Antibody recognition of an arginine-rich patch on a phage tail protein

An arginine at the end of a loop, just before a helix, sat at the centre of the chosen site on a phage tail protein from Gammaproteobacteria. The binder was an antibody Fv, made of VH and VL domains. All structures and binding outcomes described here were computed, not measured.

Target sequence: MAETLPDVPMDREPQITPQASVDTVKFGDGYEQRRPSGINHIKDQASVSWSRLRRHEFDSLFPFLKNRLGVTPFLWTPPGGSAPRKWVCETLSHAQANAVLWRVSATFREVVA

Starting design: VH: DVQLQESGPSLVKPSQTLSLTCSVTGDSVTDDSWSWIRKFPGNRLEYMGYVTFSGRAYYNPSLKSRISITRDTSKNQYYLDLNSVTTEDTATYYCANYYLDYWGQGTLVTVSA VL: DIVLTQSPATLSVTPGNSVSLSCRASQSIGSYLHWYQQKSHESPRLLIKAASILESGIPSRFSGSGSGTDFTLSINSVETEDFGMYFCQQDYGVHYTFGGGTKLEIK

Here is the predicted structure of the unmutated complex.
Amino acid sequence: MAETLPDVPMDREPQITPQASVDTVKFGDGYEQRRPSGINHIKDQASVSWSRLRRHEFDSLFPFLKNRLGVTPFLWTPPGGSAPRKWVCETLSHAQANAVLWRVSATFREVVA
Amino acid sequence: DVQLQESGPSLVKPSQTLSLTCSVTGDSVTDDSWSWIRKFPGNRLEYMGYVTFSGRAYYNPSLKSRISITRDTSKNQYYLDLNSVTTEDTATYYCANYYLDYWGQGTLVTVSA
Amino acid sequence: DIVLTQSPATLSVTPGNSVSLSCRASQSIGSYLHWYQQKSHESPRLLIKAASILESGIPSRFSGSGSGTDFTLSINSVETEDFGMYFCQQDYGVHYTFGGGTKLEIK
Repeated sequence: MAETLPDVPMDREPQITPQASVDTVKFGDGYEQRRPSGINHIKDQASVSWSRLRRHEFDSLFPFLKNRLGVTPFLWTPPGGSAPRKWVCETLSHAQANAVLWRVSATFREVVA
Repeated sequence: DVQLQESGPSLVKPSQTLSLTCSVTGDSVTDDSWSWIRKFPGNRLEYMGYVTFSGRAYYNPSLKSRISITRDTSKNQYYLDLNSVTTEDTATYYCANYYLDYWGQGTLVTVSA
Repeated sequence: DIVLTQSPATLSVTPGNSVSLSCRASQSIGSYLHWYQQKSHESPRLLIKAASILESGIPSRFSGSGSGTDFTLSINSVETEDFGMYFCQQDYGVHYTFGGGTKLEIK
């Protein structure tokens, strides 16, 4: 059962980019055939950041993502979405932005299961 | 040059709803999270809650059944509604950003029969 | 909630002398403690952030120290414009809380 991404202040306008998974077959005459690798071959990738997290928000968010990094899906509804979707965190970084605020950056890949 | 300005009635009768407006200039209300704070007679400060850039609100548990904080992005304003007031809600009310580094001038609201 | 206890409640001082104001937290809050000044009929003004960092535009006679549970605001050579209320505030916990304040008044 996938848990939900902590509700802490995310930076506005995460970049969401559709990604296609395509099988390519080449023939001896130079012709190529492209087809979807599966039924749900178009999945989103999201670049997300949190640039002004308070300490308790950082302590909620960063361990959540780190413990799931690369492997464990979680639920998140992107801006403008009506329902949660499943994502895996592919990249994750943090920095202390100033004496009291924290910055986290991540990329999410949409998954089915 | 962010500026915050509170407006609303200076006198409210017990059992009524106290309604205040904060007008934001020099920044978009969608670019930050926005707070309400009050100062009681005797100089005690109380953080009341905030509304996020996405429109969700979070409240001090001591007020959660009576308080509503909302915003109107088209007017660049956010609002405080405090229900069922008593004389103990007499205070100077301030709007401020989430991080409390920009404050309005404050407005005194007296709750009296 | 994290309780902040300020002492003394009132501090009388002759201009030119130095003072220290205390803020004690009910649990360790690291350096997540901020100091505000509020003069009569004005909004609070941030003086010190993160226990010890002087906010831009604040005179160097103000300084802050401490971490964990015990914090001090110091004013070296108090000037007449410094009289008013001083509050500490923490942003470590989920809910922001303020201290009860110290009134700095002329002796």

Residues are numbered sequentially along each chain. Antibody residues carry a VH or VL label, and the others belong to the target. At the outset, the central arginine, Arg54, lay against VH Tyr98 and VL Tyr96. VH Tyr99 packed on Arg52, VL Tyr32 covered Arg55 and Val100, and the first two VH loops met the stretch from Asp7 to Arg12.

The first step, VH Tyr98Thr + VH Tyr99Ala + VL Tyr32Phe + VL Tyr96Arg, was predicted to weaken binding greatly. The variant could not be placed reliably on the target. These tyrosines had supplied packing around Arg52, Arg54 and Val100, and hydrogen bonds that included those to Glu57 and Trp102. Their joint removal probably stripped the centre of the interface.

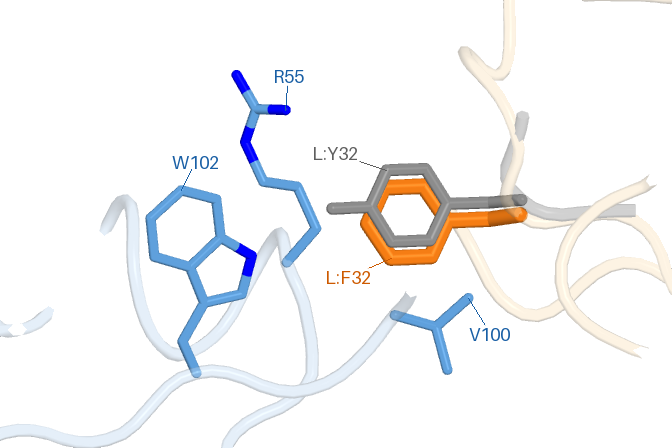
VL Tyr32Phe, laid onto the earlier pose near Arg55, Val100 and Trp102, with the old side chain in gray, the new one in orange and target residues in blue. Each close-up shows one of several predicted models, with close polar atoms joined by dashes; only those that persist from model to model count as bonds in the text.

VH Asp31Tyr + VH Ser33Phe + VH Arg56Ser + VL Val94Pro was predicted to strengthen binding and became the best design so far. VH Ser33 had made no steady contact, whereas the phenylalanine packed on Asp7, Val8 and Pro9. VH Tyr31 lay against Arg12, whose salt bridge passed to VH Asp27, and VL Pro94 kept the contact with His56. The new nonpolar packing may have outweighed the loss of the salt bridge from VH Arg56 to Asp7.

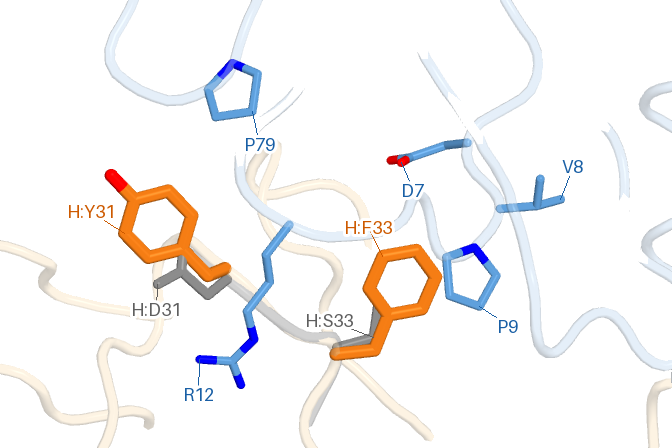
VH Asp31Tyr + VH Ser33Phe near Asp7, Val8, Pro9 and Arg12, with the old binder laid onto the new pose.

Adding VH Asp101Glu + VL Ile53Thr was predicted to strengthen binding again, and both mutations were carried forward. Either acid at VH 101, in CDR-H3, formed a salt bridge with Arg52, while VL 53 gave up a marginal contact with Asn98. The longer glutamate may have reached the arginine more comfortably, but the contacts did not clearly explain the gain.

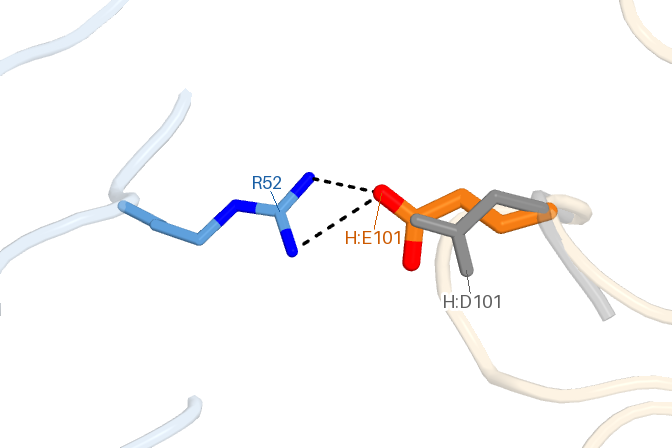
VH Asp101Glu beside Arg52.

With VH Thr52Tyr + VL Tyr32Met + VL Gly93Asn + VL Tyr96Gln, binding was predicted to weaken sharply. The methionine still packed on Arg54 and Val100, but lacked the hydrogen bonds that VL Tyr32 now made to the backbone of Arg55 and Val100. VL Gln96 scarcely reached Arg54, and VH 52 lost its hydrogen bond to Asp7. Flexible side chains seemed poor substitutes for the VL tyrosines.

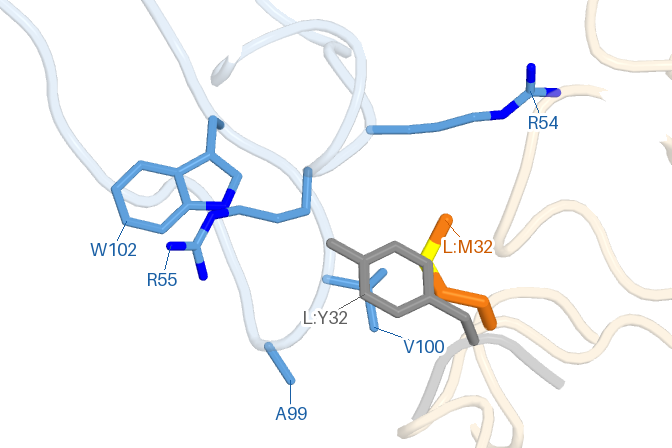
VL Tyr32Met among Arg54, Arg55, Val100 and Trp102.

VH Tyr31Glu + VH Phe53Val + VH Ser54Asp + VH Glu101Asp was also predicted to weaken binding greatly. VH Glu31 gained a salt bridge with Arg12, but VH Asp54 put a negative charge beside Asp7, where serine had made a hydrogen bond. The bridge from VH 101 to Arg52 disappeared, as did packing on Met10 and tyrosine hydrogen bonds to Arg54. Charge repulsion plausibly contributed.

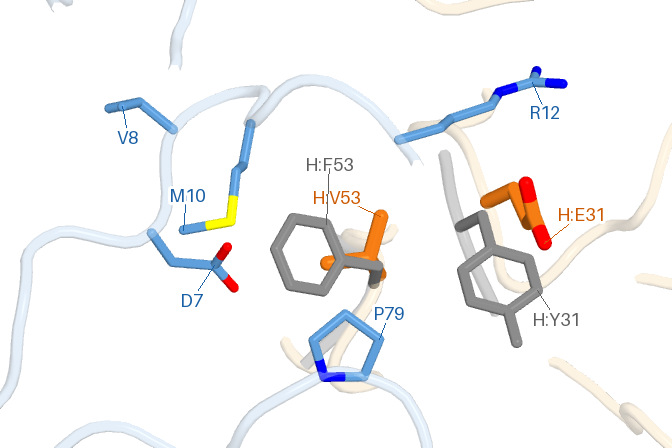
VH Tyr31Glu + VH Phe53Val near Asp7, Met10 and Arg12.

A large predicted weakening followed VH Phe33Leu + VH Ser54Leu + VH Tyr99Asn + VL Tyr92Phe. No dependable binding arrangement emerged. The mutations had removed the ring on Pro9, a hydroxyl bonded to Asp7 and the tyrosine spanning Arg52 and Arg54, so any of these might have mattered.

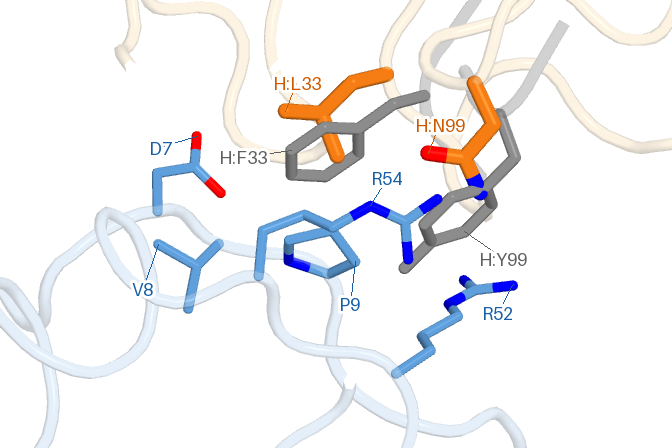
VH Phe33Leu + VH Tyr99Asn with Asp7, Val8, Pro9, Arg52 and Arg54.

The pair VH Tyr31Ser + VL Gly93Asp was predicted to weaken binding. Serine still packed on Arg12, and the aspartate, like the glycine, only grazed His56. These contacts left the decline unexplained.

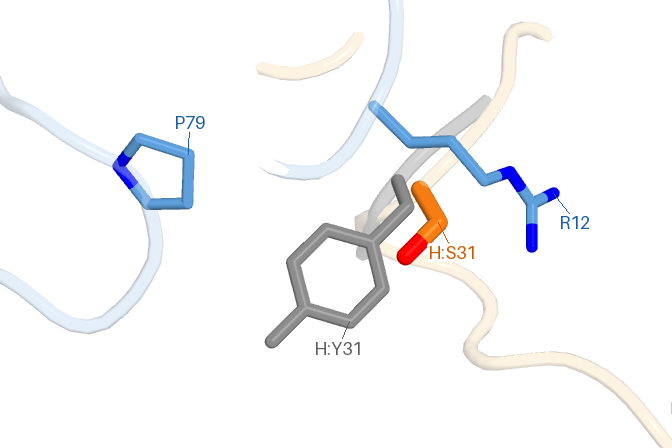
VH Tyr31Ser near Arg12 and Pro79.

VH Phe33Leu + VH Ser56Lys + VH Tyr99Phe + VL Tyr32Trp was predicted to weaken binding severely. Its position on the target was uncertain. The replacements at VH 99 and VL 32 remained aromatic, but lacked the hydroxyls that had probably bonded to the target backbone, and VH 33 again lost its ring.

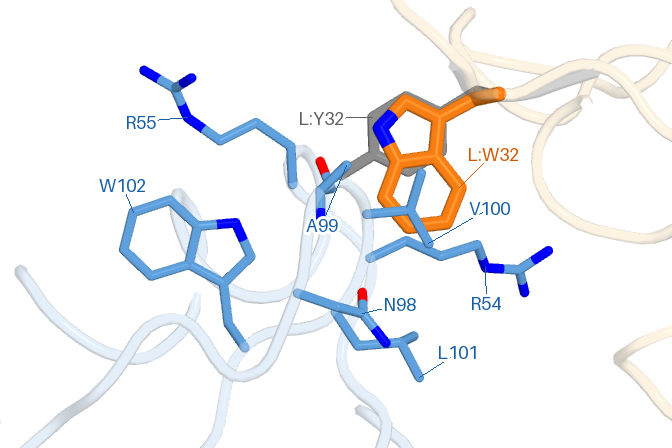
VL Tyr32Trp, laid onto the earlier pose near Arg54, Arg55, Val100 and Trp102.

For VH Tyr98Phe + VH Tyr99Phe, the prediction was a large weakening of binding. Both CDR-H3 rings kept their packing partners, yet VH 98 lost its hydrogen bonds to Arg54 and Glu57, and VH 99 lost its bond to the Arg52 backbone. Since only the hydroxyls had been removed, at least one of them appeared important, probably because it satisfied polar groups enclosed by the interface.

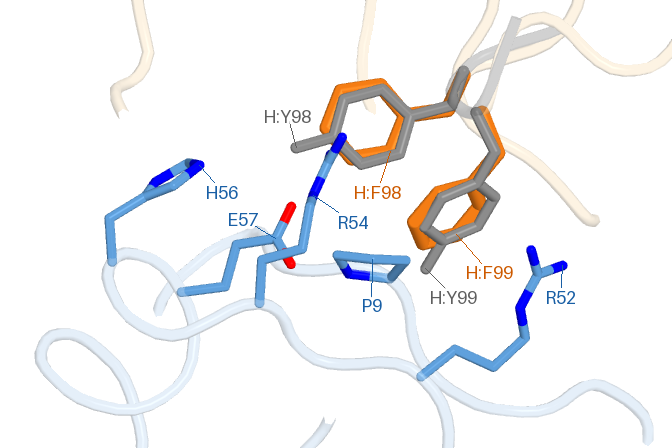
VH Tyr98Phe + VH Tyr99Phe among Pro9, Arg52, Arg54 and Glu57.

In the tenth step, VL Ser31Tyr + VL Tyr32Trp + VL Gly93Ser + VL Tyr96Thr was predicted to weaken binding. The new rings in CDR-L1 packed along Ala99, Val100 and Leu101. However, the backbone hydrogen bonds from VL 32 were gone, and VL Thr96 hardly met Arg54. Extra nonpolar contact apparently failed to repay these losses.

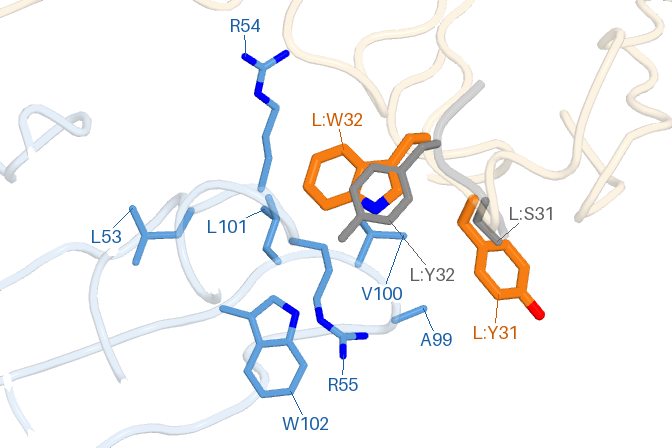
VL Tyr32Trp + VL Ser31Tyr near Arg54, Ala99, Val100 and Leu101.

Binding was likewise predicted to weaken with VH Phe33Gly + VL Gly93Glu. Glycine abandoned the packing on Asp7, Val8 and Pro9, while the glutamate only brushed His56. The missing ring was the more obvious cause, although an acid at VL 93 had also accompanied an earlier decline.

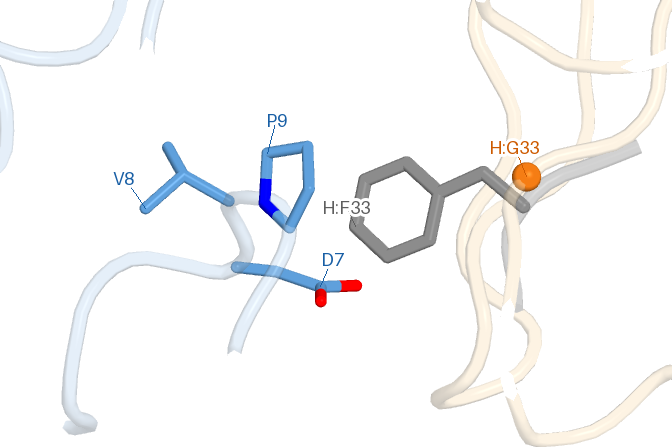
VH Phe33Gly beside Asp7, Val8 and Pro9.

VH Phe53Tyr + VH Tyr99Asp + VL Tyr92Ser + VL Pro94His was predicted to leave binding about the same and was not retained. VH Asp99 exchanged the tyrosine's packing and hydrogen bond for a salt bridge with Arg52. VH Tyr53 added packing on Pro9 and a hydrogen bond to the Met10 backbone, and the CDR-L3 backbone regained bonds to Arg54. Gains and losses may have cancelled.

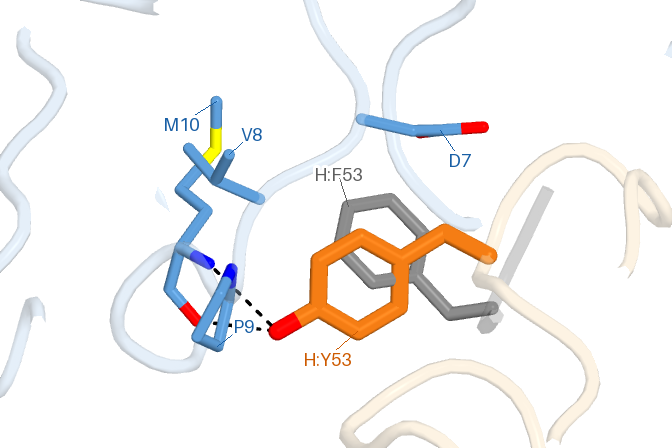
VH Phe53Tyr near Pro9 and Met10.

The next step, VH Asp27Asn + VH Tyr99Asn, was predicted to weaken binding greatly. Neutralising VH 27 removed its salt bridge with Arg12. VH Asn99 lost hold of Arg52 and only skimmed Arg54. Unlike aspartate, it offered no charge to compensate for the missing ring.

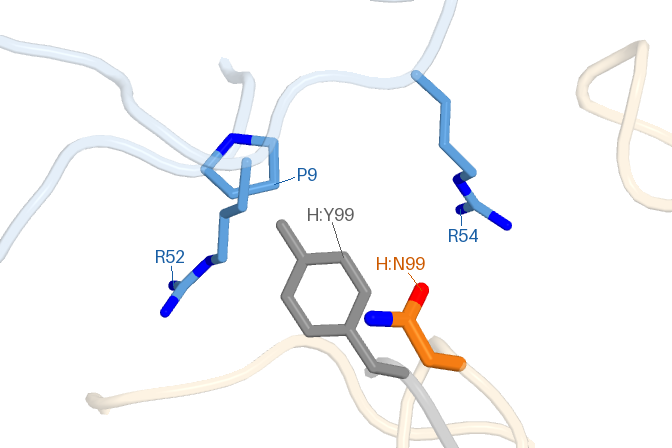
VH Tyr99Asn near Pro9, Arg52 and Arg54.

VH Phe53Val + VH Tyr98Asp + VL Tyr92Glu + VL Gly93Leu was predicted to weaken binding by a wide margin. This came despite new salt bridges from VH Asp98 to Arg54 and from VL Glu92 to Arg55. The aspartate lay close to Glu57 and lacked the tyrosine's packing on Pro9. Tyrosine, able to bond with either charge, probably suited this mixed environment better.

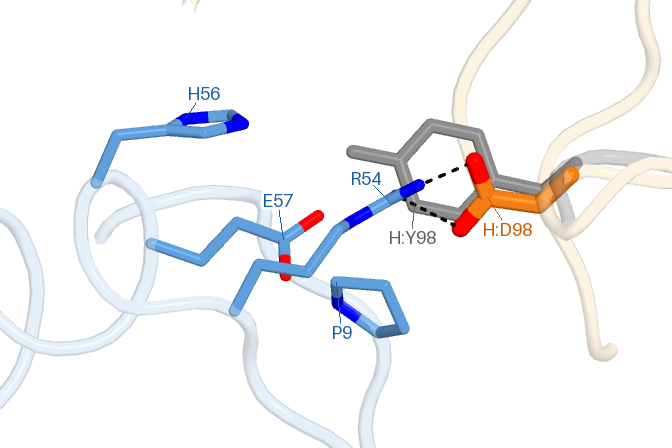
VH Tyr98Asp among Pro9, Arg54 and Glu57.

VH Tyr31Ser + VH Asp32Asn + VH Phe53Thr + VL Ser31Leu was predicted to strengthen binding, giving a new best design so far. The mutated residues showed little reason why: VH Ser31 still packed on Arg12, VH Thr53 lost Met10, and the other two made only faint contacts. Elsewhere, VL Tyr96 gained packing and a hydrogen bond with His56, perhaps through a small shift in pose. The presence of VH Tyr31Ser suggested that its earlier setback reflected its context or VL Gly93Asp.

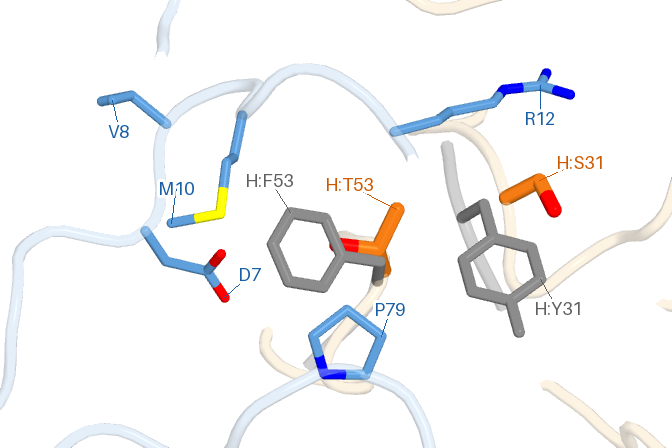
VH Phe53Thr + VH Tyr31Ser near Asp7, Met10 and Arg12.

From this design, VH Thr52Leu + VH Tyr99Ser + VL Asp91Gly + VL Gly93Ser was predicted to weaken binding drastically. No trustworthy pose was obtained. The replaced residues had provided a hydrogen bond to Asp7, the ring across Arg52 and Arg54, and a salt bridge from VL Asp91 to Arg54.

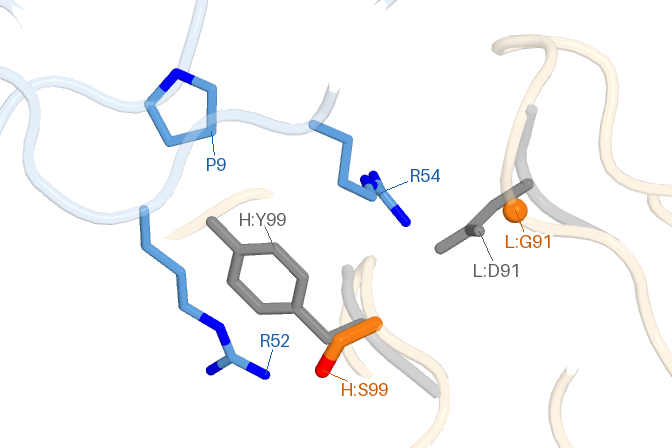
VH Tyr99Ser + VL Asp91Gly, laid onto the earlier pose near Pro9, Arg52 and Arg54.

A large weakening was also predicted for VH Ser54His + VH Tyr99His + VL Tyr32Thr + VL Pro94Ala. The histidines preserved hydrogen bonds to Asp7 and the Arg52 backbone, but VH 99 no longer packed on Arg54, and VL Thr32 reached only Val100. The VL Asp91 salt bridge and most contact with His56 also vanished, suggesting a general loosening around the helix.

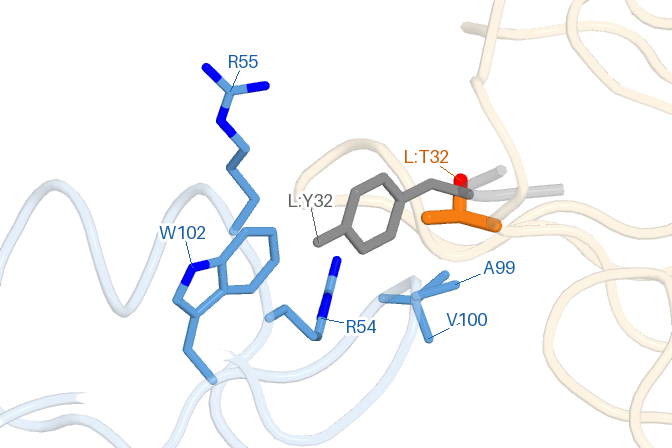
VL Tyr32Thr near Arg54, Arg55 and Val100.

VH Ser31Ala + VL Tyr92Trp was predicted to leave binding essentially unchanged and was set aside. Alanine packed on Arg12 as serine had, and the tryptophan traded a slight contact with His56 for packing on Arg55. Both positions appeared tolerant.

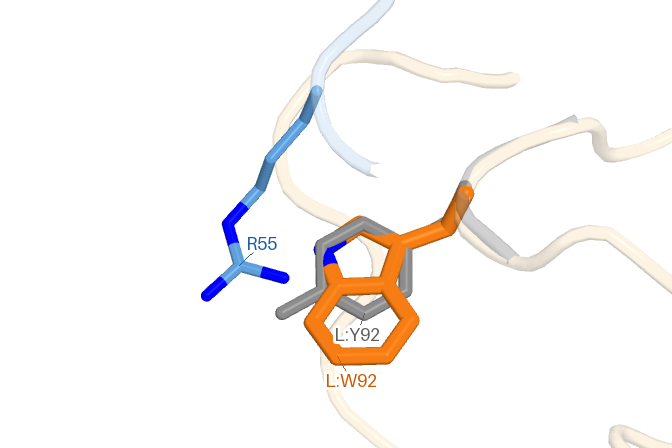
VL Tyr92Trp beside Arg55.

The best design overall came from the fifteenth step and was predicted to bind far more strongly than the start, with a confidently modelled interface. It carried VH Asp31Ser + VH Asp32Asn + VH Ser33Phe + VH Phe53Thr + VH Arg56Ser + VH Asp101Glu + VL Ser31Leu + VL Ile53Thr + VL Val94Pro.

Final design: VH: DVQLQESGPSLVKPSQTLSLTCSVTGDSVTSNFWSWIRKFPGNRLEYMGYVTTSGSAYYNPSLKSRISITRDTSKNQYYLDLNSVTTEDTATYYCANYYLEYWGQGTLVTVSA VL: DIVLTQSPATLSVTPGNSVSLSCRASQSIGLYLHWYQQKSHESPRLLIKAASTLESGIPSRFSGSGSGTDFTLSINSVETEDFGMYFCQQDYGPHYTFGGGTKLEIK

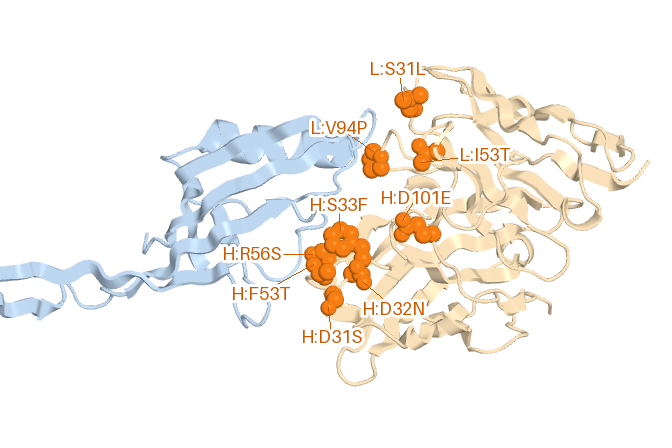
The final complex, with the target in pale blue, the binder in pale orange and side chains that differ from the start as orange spheres.

Although mutations were never tested singly, the predictions favored tyrosines around Arg54, at VH 98, VH 99, VL 32 and VL 96, where they combined ring packing with hydrogen bonds. They also favored phenylalanine at VH 33 against Val8 and Pro9, small hydroxyl side chains at VH 52 and VH 54 for Asp7, and acids placed at the arginines: VH Asp27 for Arg12, VH Glu101 for Arg52 and VL Asp91 for Arg54. VH 31 and VL 92 seemed to allow more freedom. The predictions argued against acids beside Asp7 or Glu57, against removing both CDR-H3 hydroxyls, and against replacing the central tyrosines, the only tolerated case being aspartate at VH 99 alongside other mutations.